Designing a minibinder against an SseB-like protein

A site that mixes greasy side chains with acidic groups and exposed backbone poses a chemical problem: a binder has to cover the nonpolar surface without stranding the polar atoms around it. Here such a site, built from helix, strand and loops, belonged to a type III secretion system SseB-like protein from Actinomycetes, and the binder was a helical chain of 65 residues. All structures were modeled, and every statement about binding is a prediction from those models, not a measurement.

Target sequence: MGDALEAVIAPPSLLRAVGSDLSAVVSVTLSEGLVLVPVTEALASGDDPAAEAPSGFVRLTVPLVERVTAWSARGPVAYVEADSFGGTGSQRALVWDRGVVDLGPLHLPVGEPTPGEGTPIARALRRPGVVVGPDERDEFDAAGLGAHRSTEAWAQVATPHDA

Starting binder: QSFEEILKNYFKSEEDRKLALSFAEKYEDLSYKEALKIIRKEYPNLDANRFLFMFVLYKLQKRAQ

Predicted starting complex, target first:
Amino acid sequence: MGDALEAVIAPPSLLRAVGSDLSAVVSVTLSEGLVLVPVTEALASGDDPAAEAPSGFVRLTVPLVERVTAWSARGPVAYVEADSFGGTGSQRALVWDRGVVDLGPLHLPVGEPTPGEGTPIARALRRPGVVVGPDERDEFDAAGLGAHRSTEAWAQVATPHDA
Amino acid sequence: QSFEEILKNYFKSEEDRKLALSFAEKYEDLSYKEALKIIRKEYPNLDANRFLFMFVLYKLQKRAQ
């Protein structure tokens, strides 16, 4: 069981759940004005169990892309993946804002050094407004994304999102 | 960011960028499942899911305008 996170991070008011997938949208409060929605297999597949993800992404399926695009109608919605298996993890991230990909697709391959502008996740978290405090190393740390080691671990502590 | 900038972030090859854009423009009205079948049939040596991703982003961003 690897340490892998697939999550949507956004202000809670942007993440309105409607229709048949309401139970799959759960969230955890992170910091002022942001929540984390763990992207479980149920959320990623939606009503389409054969949904495809682009090469390299684990859970960013076409149904999820459609959903996040819609959620971003009024502001930035970040999608992040982190894979720390083997201790040389990789990251991928995008940010949608008002229906447009505003940042990314970003990819930091396994074993590559962090770019000067930050990791994909750090850069993505700046868009909804994560600010790094004096005791924090980066936006991942500031947002508390290390509190749980996997999507499933986050999902176990999450509650139905009520925006 | 424009769709052209998204393509630059995602593909190193200008040939791949042009192909991805022309495919998305030509088949804009198809579902992504129909588009995936065409990508696999017409471009069997390419990574179909990378082209599918750009196709989906193109469609959604165009509808947002």

Each variant was compared with the parent sequence, meaning the best design up to that point. All substitutions were in the binder.

F53Y changed a helix 4 phenylalanine that lay against target P54, F57, L60 and P105. The variant was predicted to bind far more weakly. Tyrosine reached target V65 and L94 but left P105, and binder Q1 lost its hydrogen bond to the target V101 backbone. A hydroxyl was probably hard to accommodate in so nonpolar a pocket.

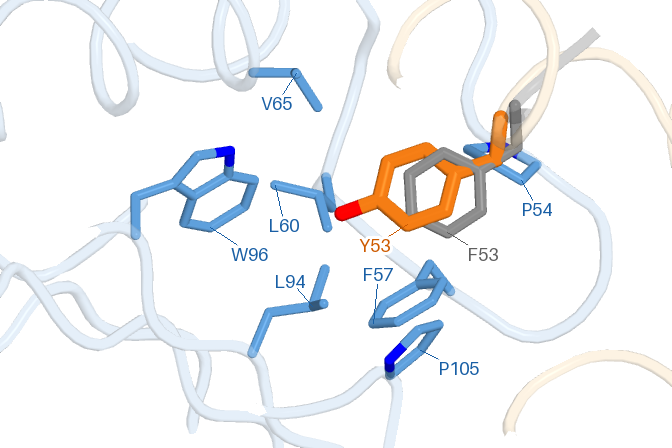
F53Y among target P54, F57, L60, V65, L94 and P105, with the old side chain gray, the new one orange and target residues blue. These views use one predicted model apiece and draw its polar contacts as dashes; a bond that most other predictions lack is treated as absent in the text.

Y10R/R40K replaced a helix 1 tyrosine resting on target P105 and an arginine that only grazed target E52. Predicted binding was much weaker, and the binder could not be placed reliably. Losing the ring against proline seems the likelier cause, though the substitutions were not separated.

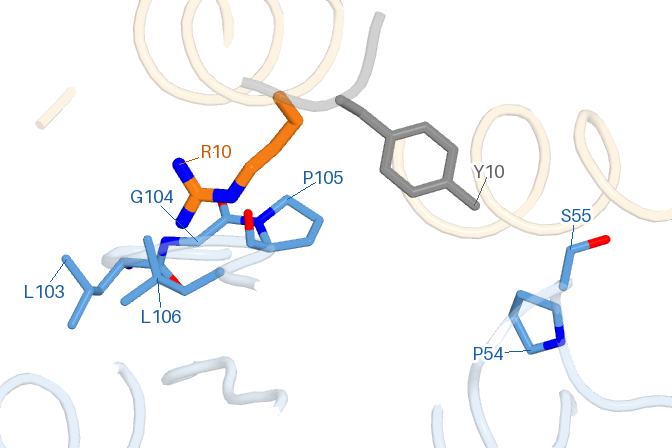
Y10R, laid onto the parent's pose, near target P54, S55 and P105.

D47S shortened a loop aspartate that hydrogen-bonded to target S55. It was predicted to be deleterious. Serine only brushed S55, apparently too short to keep the bond.

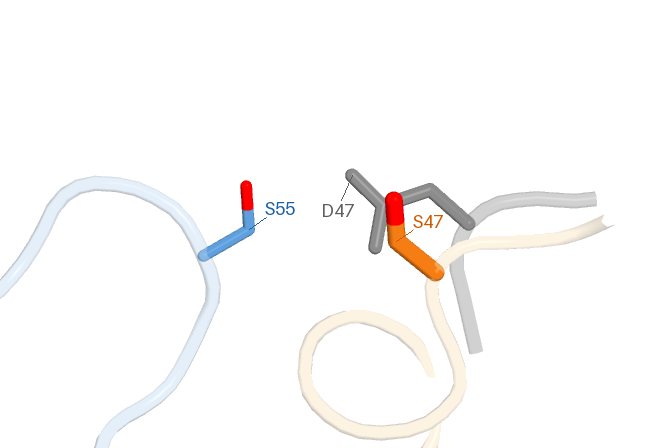
D47S beside target S55.

In L57E, a helix 4 leucine that contacted target V101 became glutamate. Predicted binding fell sharply, and no dependable complex emerged. Burying a carboxylate against valine would carry a steep cost in lost hydration, which may explain the result.

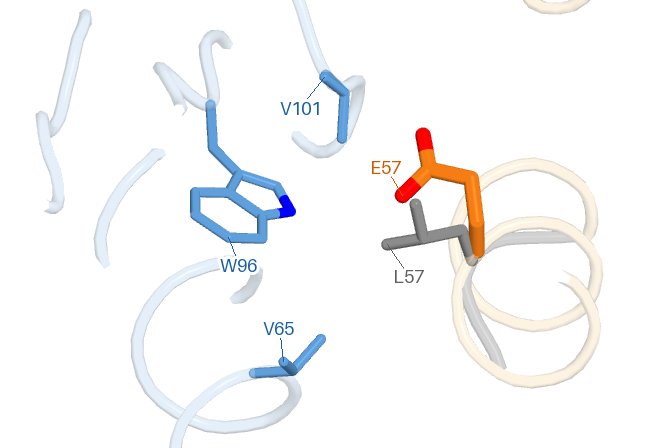
L57E, laid onto the parent's pose, near target V65, W96 and V101.

N9K lengthened a helix 1 asparagine at the fringe of target G104 and P105. This was predicted to be very harmful, and the binder's position became uncertain. Such light original contacts do not explain so large an effect.

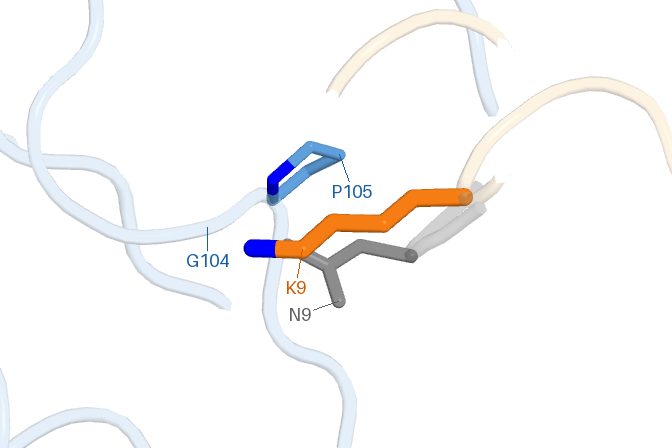
N9K beside target G104 and P105.

Q1H/Y32M altered the terminal glutamine, which hydrogen-bonded to the backbone of target V101 and G104, and a helix 3 tyrosine, which hydrogen-bonded to target D48 and leaned on V62. The pair was predicted to bind far more weakly. With no trustworthy arrangement to inspect, the loss could not be assigned to either substitution.

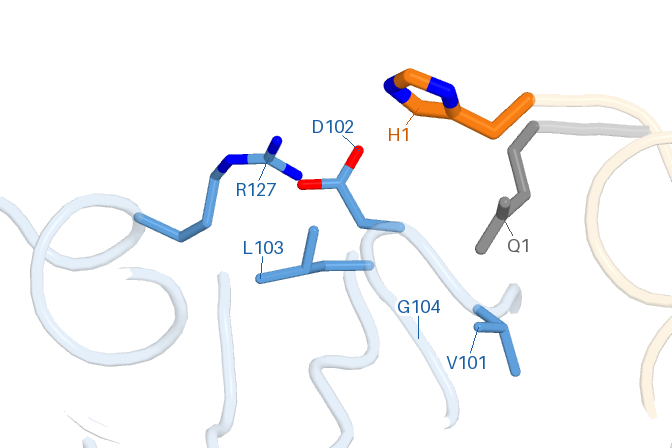
Q1H near target V101, D102, L103 and G104.

Y32S/L60E changed the same tyrosine along with a helix 4 leucine lying across target V65, E66 and T69. Predicted binding was much weaker, again without a settled pose. A glutamate facing both valine and the like charge of target E66 was a plausible culprit, but it was not tested alone.

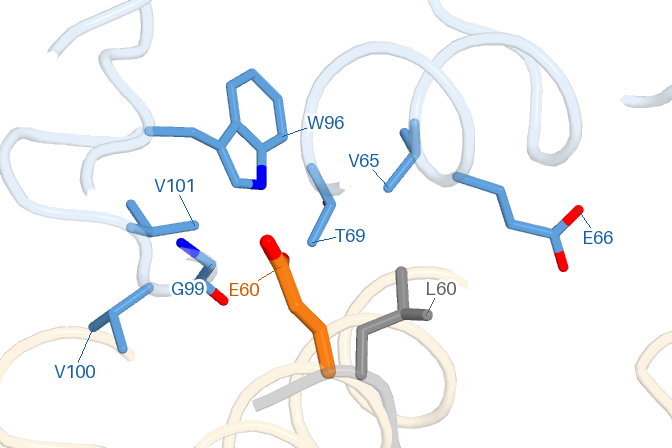
L60E, laid onto the parent's pose, near target V65, E66 and T69.

D47T/L60M revisited the aspartate bonded to target S55 and the leucine on the target helix. The combination was predicted to be strongly deleterious. Threonine made no lasting contact, and methionine kept target V65 and T69 but not E66. Binder F53 also shifted from target F57 toward L94, so the damage may have spread beyond the substituted positions.

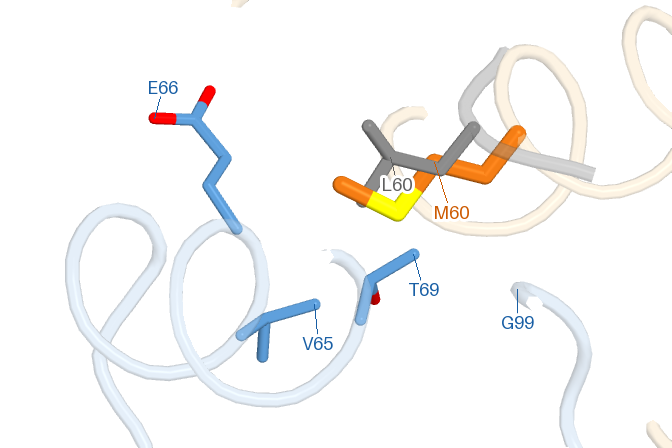
L60M beside target V65, E66 and T69.

A64H enlarged an alanine near the binder's C terminus that touched target G99. It was predicted to be neutral, and the parent sequence was kept. Histidine still met G99, suggesting spare room at this edge but little to gain by filling it.

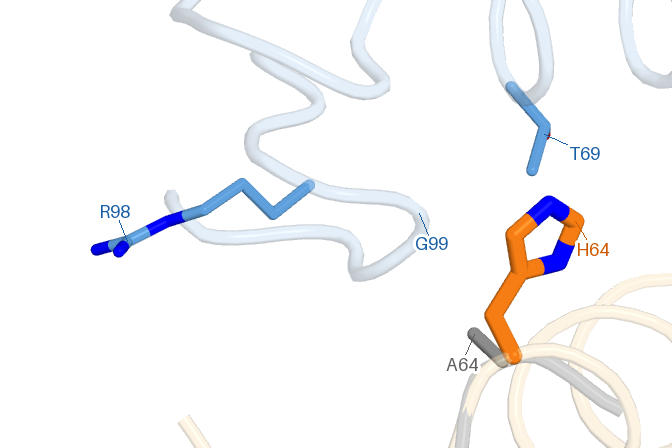
A64H near target T69, R98 and G99.

F53V put a small, branched side chain in place of the ring contacting target P54, F57, L60 and P105. Predicted binding dropped steeply, and the model found no reliable placement. Valine presumably left the pocket underfilled; taken with F53Y, this suggested a need for both bulk and nonpolar character.

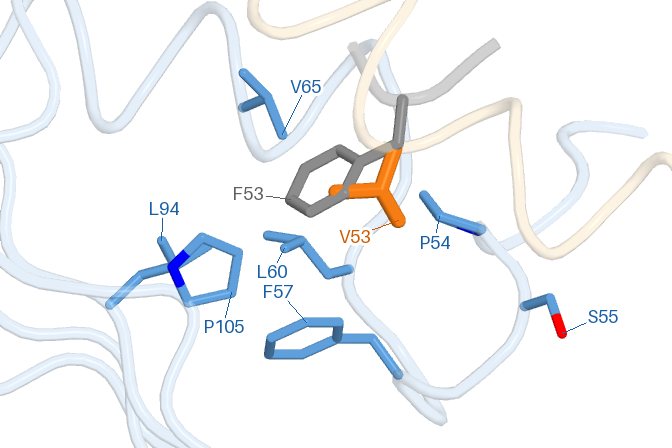
F53V among target P54, F57, L60, V65 and P105.

Y32N, on its own, replaced the tyrosine that engaged target D48 and V62. The variant was predicted to bind more tightly and became the parent sequence. Asparagine only skimmed target V62 and E66, and the salt bridge from binder K33 to target D48 disappeared, while binder F53 gained target V65. Removing the large ring may have let helix 4 settle differently, though the contacts do not fully explain the gain. The tyrosine was evidently dispensable, which cast suspicion on Q1H and L60E in the earlier pairs without proving either harmful.

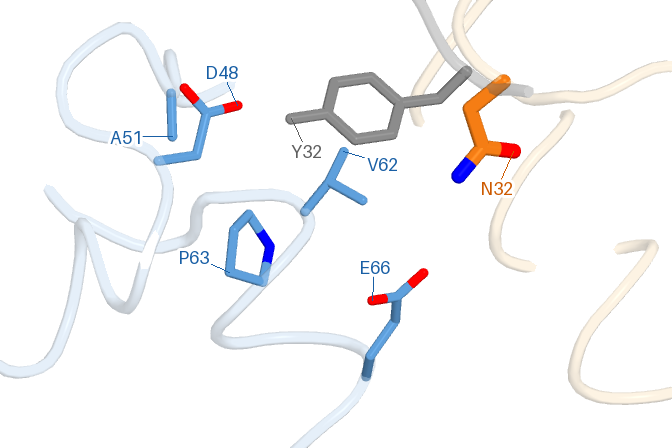
Y32N near target D48, V62 and E66.

I6Y exchanged a helix 1 isoleucine resting on target V101 for tyrosine. Against the new parent sequence, predicted binding was far weaker, with no well-defined complex. The longer, hydroxyl-bearing ring probably did not fit against the target strand.

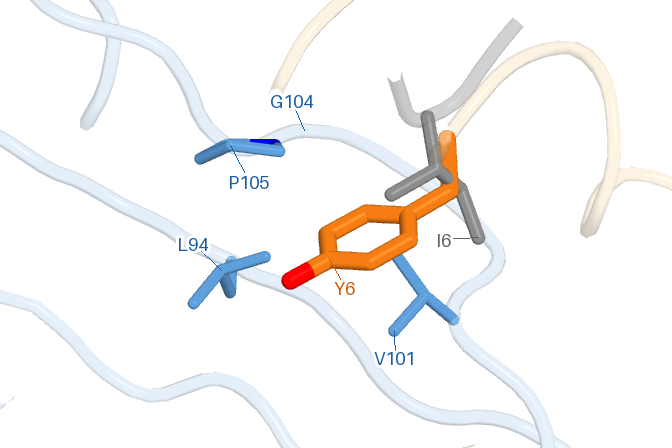
I6Y near target L94, V101, G104 and P105.

Q1V/D47T replaced the glutamine bonded to the target V101 and G104 backbone and the aspartate bonded to target S55. It was predicted to bind more weakly. Valine lay against V101 and bonded to it through its own main chain, but lacked the G104 bond, while threonine again found no stable partner. Either missing hydrogen bond could have contributed.

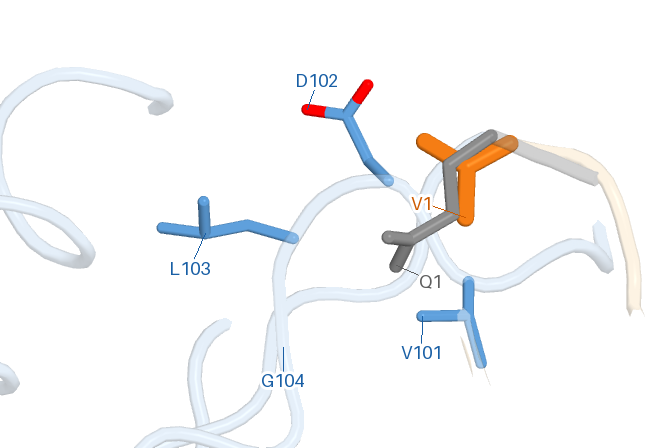
Q1V beside target V101 through G104.

N49E placed an acid in helix 4 where, in this parent sequence, asparagine hydrogen-bonded to target E52. The substitution was predicted to be harmless, though no improvement, and was not carried forward. Glutamate sat near the like charge of E52 and contacted target P54. The added packing may have offset the repulsion.

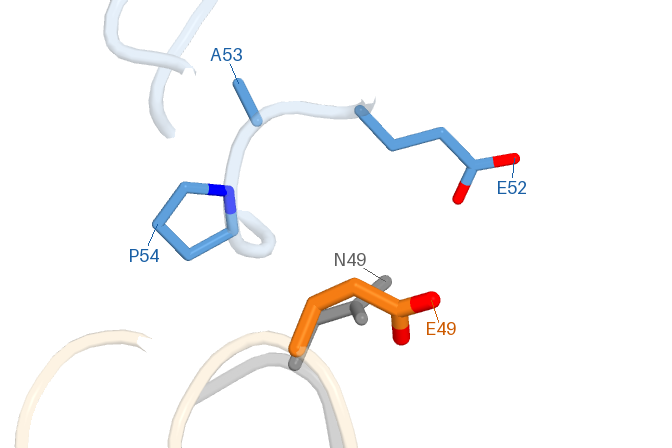
N49E beside target E52, A53 and P54.

N9Y/Q61F introduced aromatic rings at an asparagine, now hydrogen-bonded to the target G104 backbone and touching P105, and a glutamine that lay on target V100. Predicted binding was much weaker, and the pose was unresolved. Either ring could have crowded the target, although the similar result with N9K hinted that binder position 9 had little room.

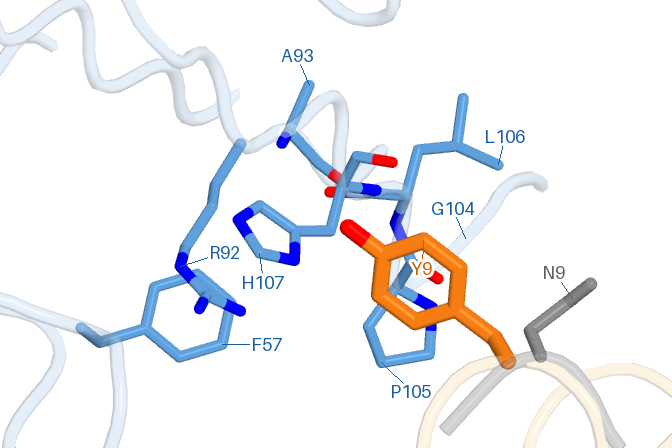
N9Y, laid onto the parent's pose, near target F57, G104, P105 and L106.

D47H tried an imidazole in place of the carboxylate bonded to target S55. This was predicted to be harmful. Histidine held no consistent contact, so, like serine and threonine, it seemed to give up the hydrogen bond with nothing in return.

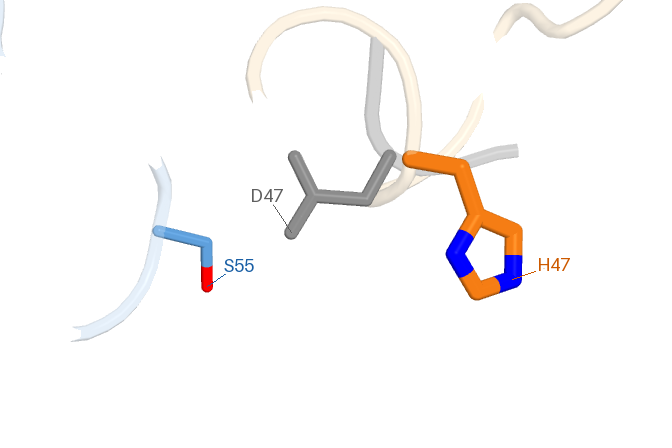
D47H beside target S55.

R50T/V56A trimmed two helix 4 residues, an arginine lying on target S55 and a valine on target V62. Predicted binding was stronger, and both substitutions were carried forward. Threonine contacted target P54 and hydrogen-bonded to the S55 backbone, while alanine still touched V62. Binder Y10 also bonded to that backbone and reached target F57. These gains apparently outweighed the loss of binder D47's bond to S55 and of contacts with target W96 and T69. Smaller side chains may have allowed a closer approach, but neither substitution could be credited alone.

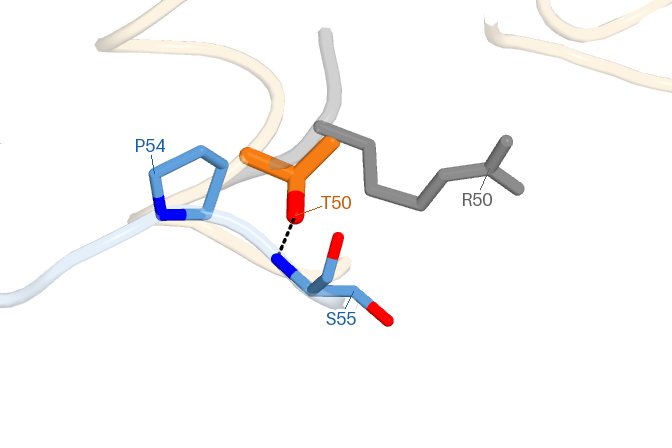
R50T beside target P54 and S55.

The best design overall was therefore Y32N/R50T/V56A, which was predicted to bind far more tightly than the starting binder and had a confidently modeled interface.

Final binder: QSFEEILKNYFKSEEDRKLALSFAEKYEDLSNKEALKIIRKEYPNLDANTFLFMFALYKLQKRAQ

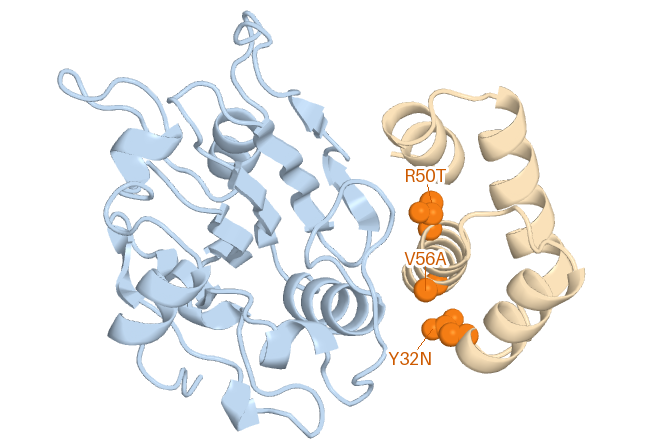
The final complex, with the target pale blue, the binder pale orange and side chains that differ from the start as orange spheres.

Taken together, the predictions favored a nonpolar core carried by binder helices 1 and 4: phenylalanine at 53 against target P54, L60 and V65, aliphatic residues at 6 and 57 against target V101, and leucine at 60 on the target helix. Around it they favored neutral hydrogen-bonding groups facing target backbone, with binder Q1 and Q61 at V101, binder Q1 and N9 at G104, and binder Y10 and T50 at S55. Several of these were changed only in pairs, so their individual worth remained uncertain.

The predictions also favored asparagine over tyrosine at binder position 32, smaller residues at 50 and 56 together, and aspartate at 47, at least while it bonded to target S55. Binder positions 49 and 64 tolerated the substitutions tried. The changes to avoid, by these models, were an acid in the nonpolar core, a smaller or more polar residue at 53, and extra bulk at 6 or 9.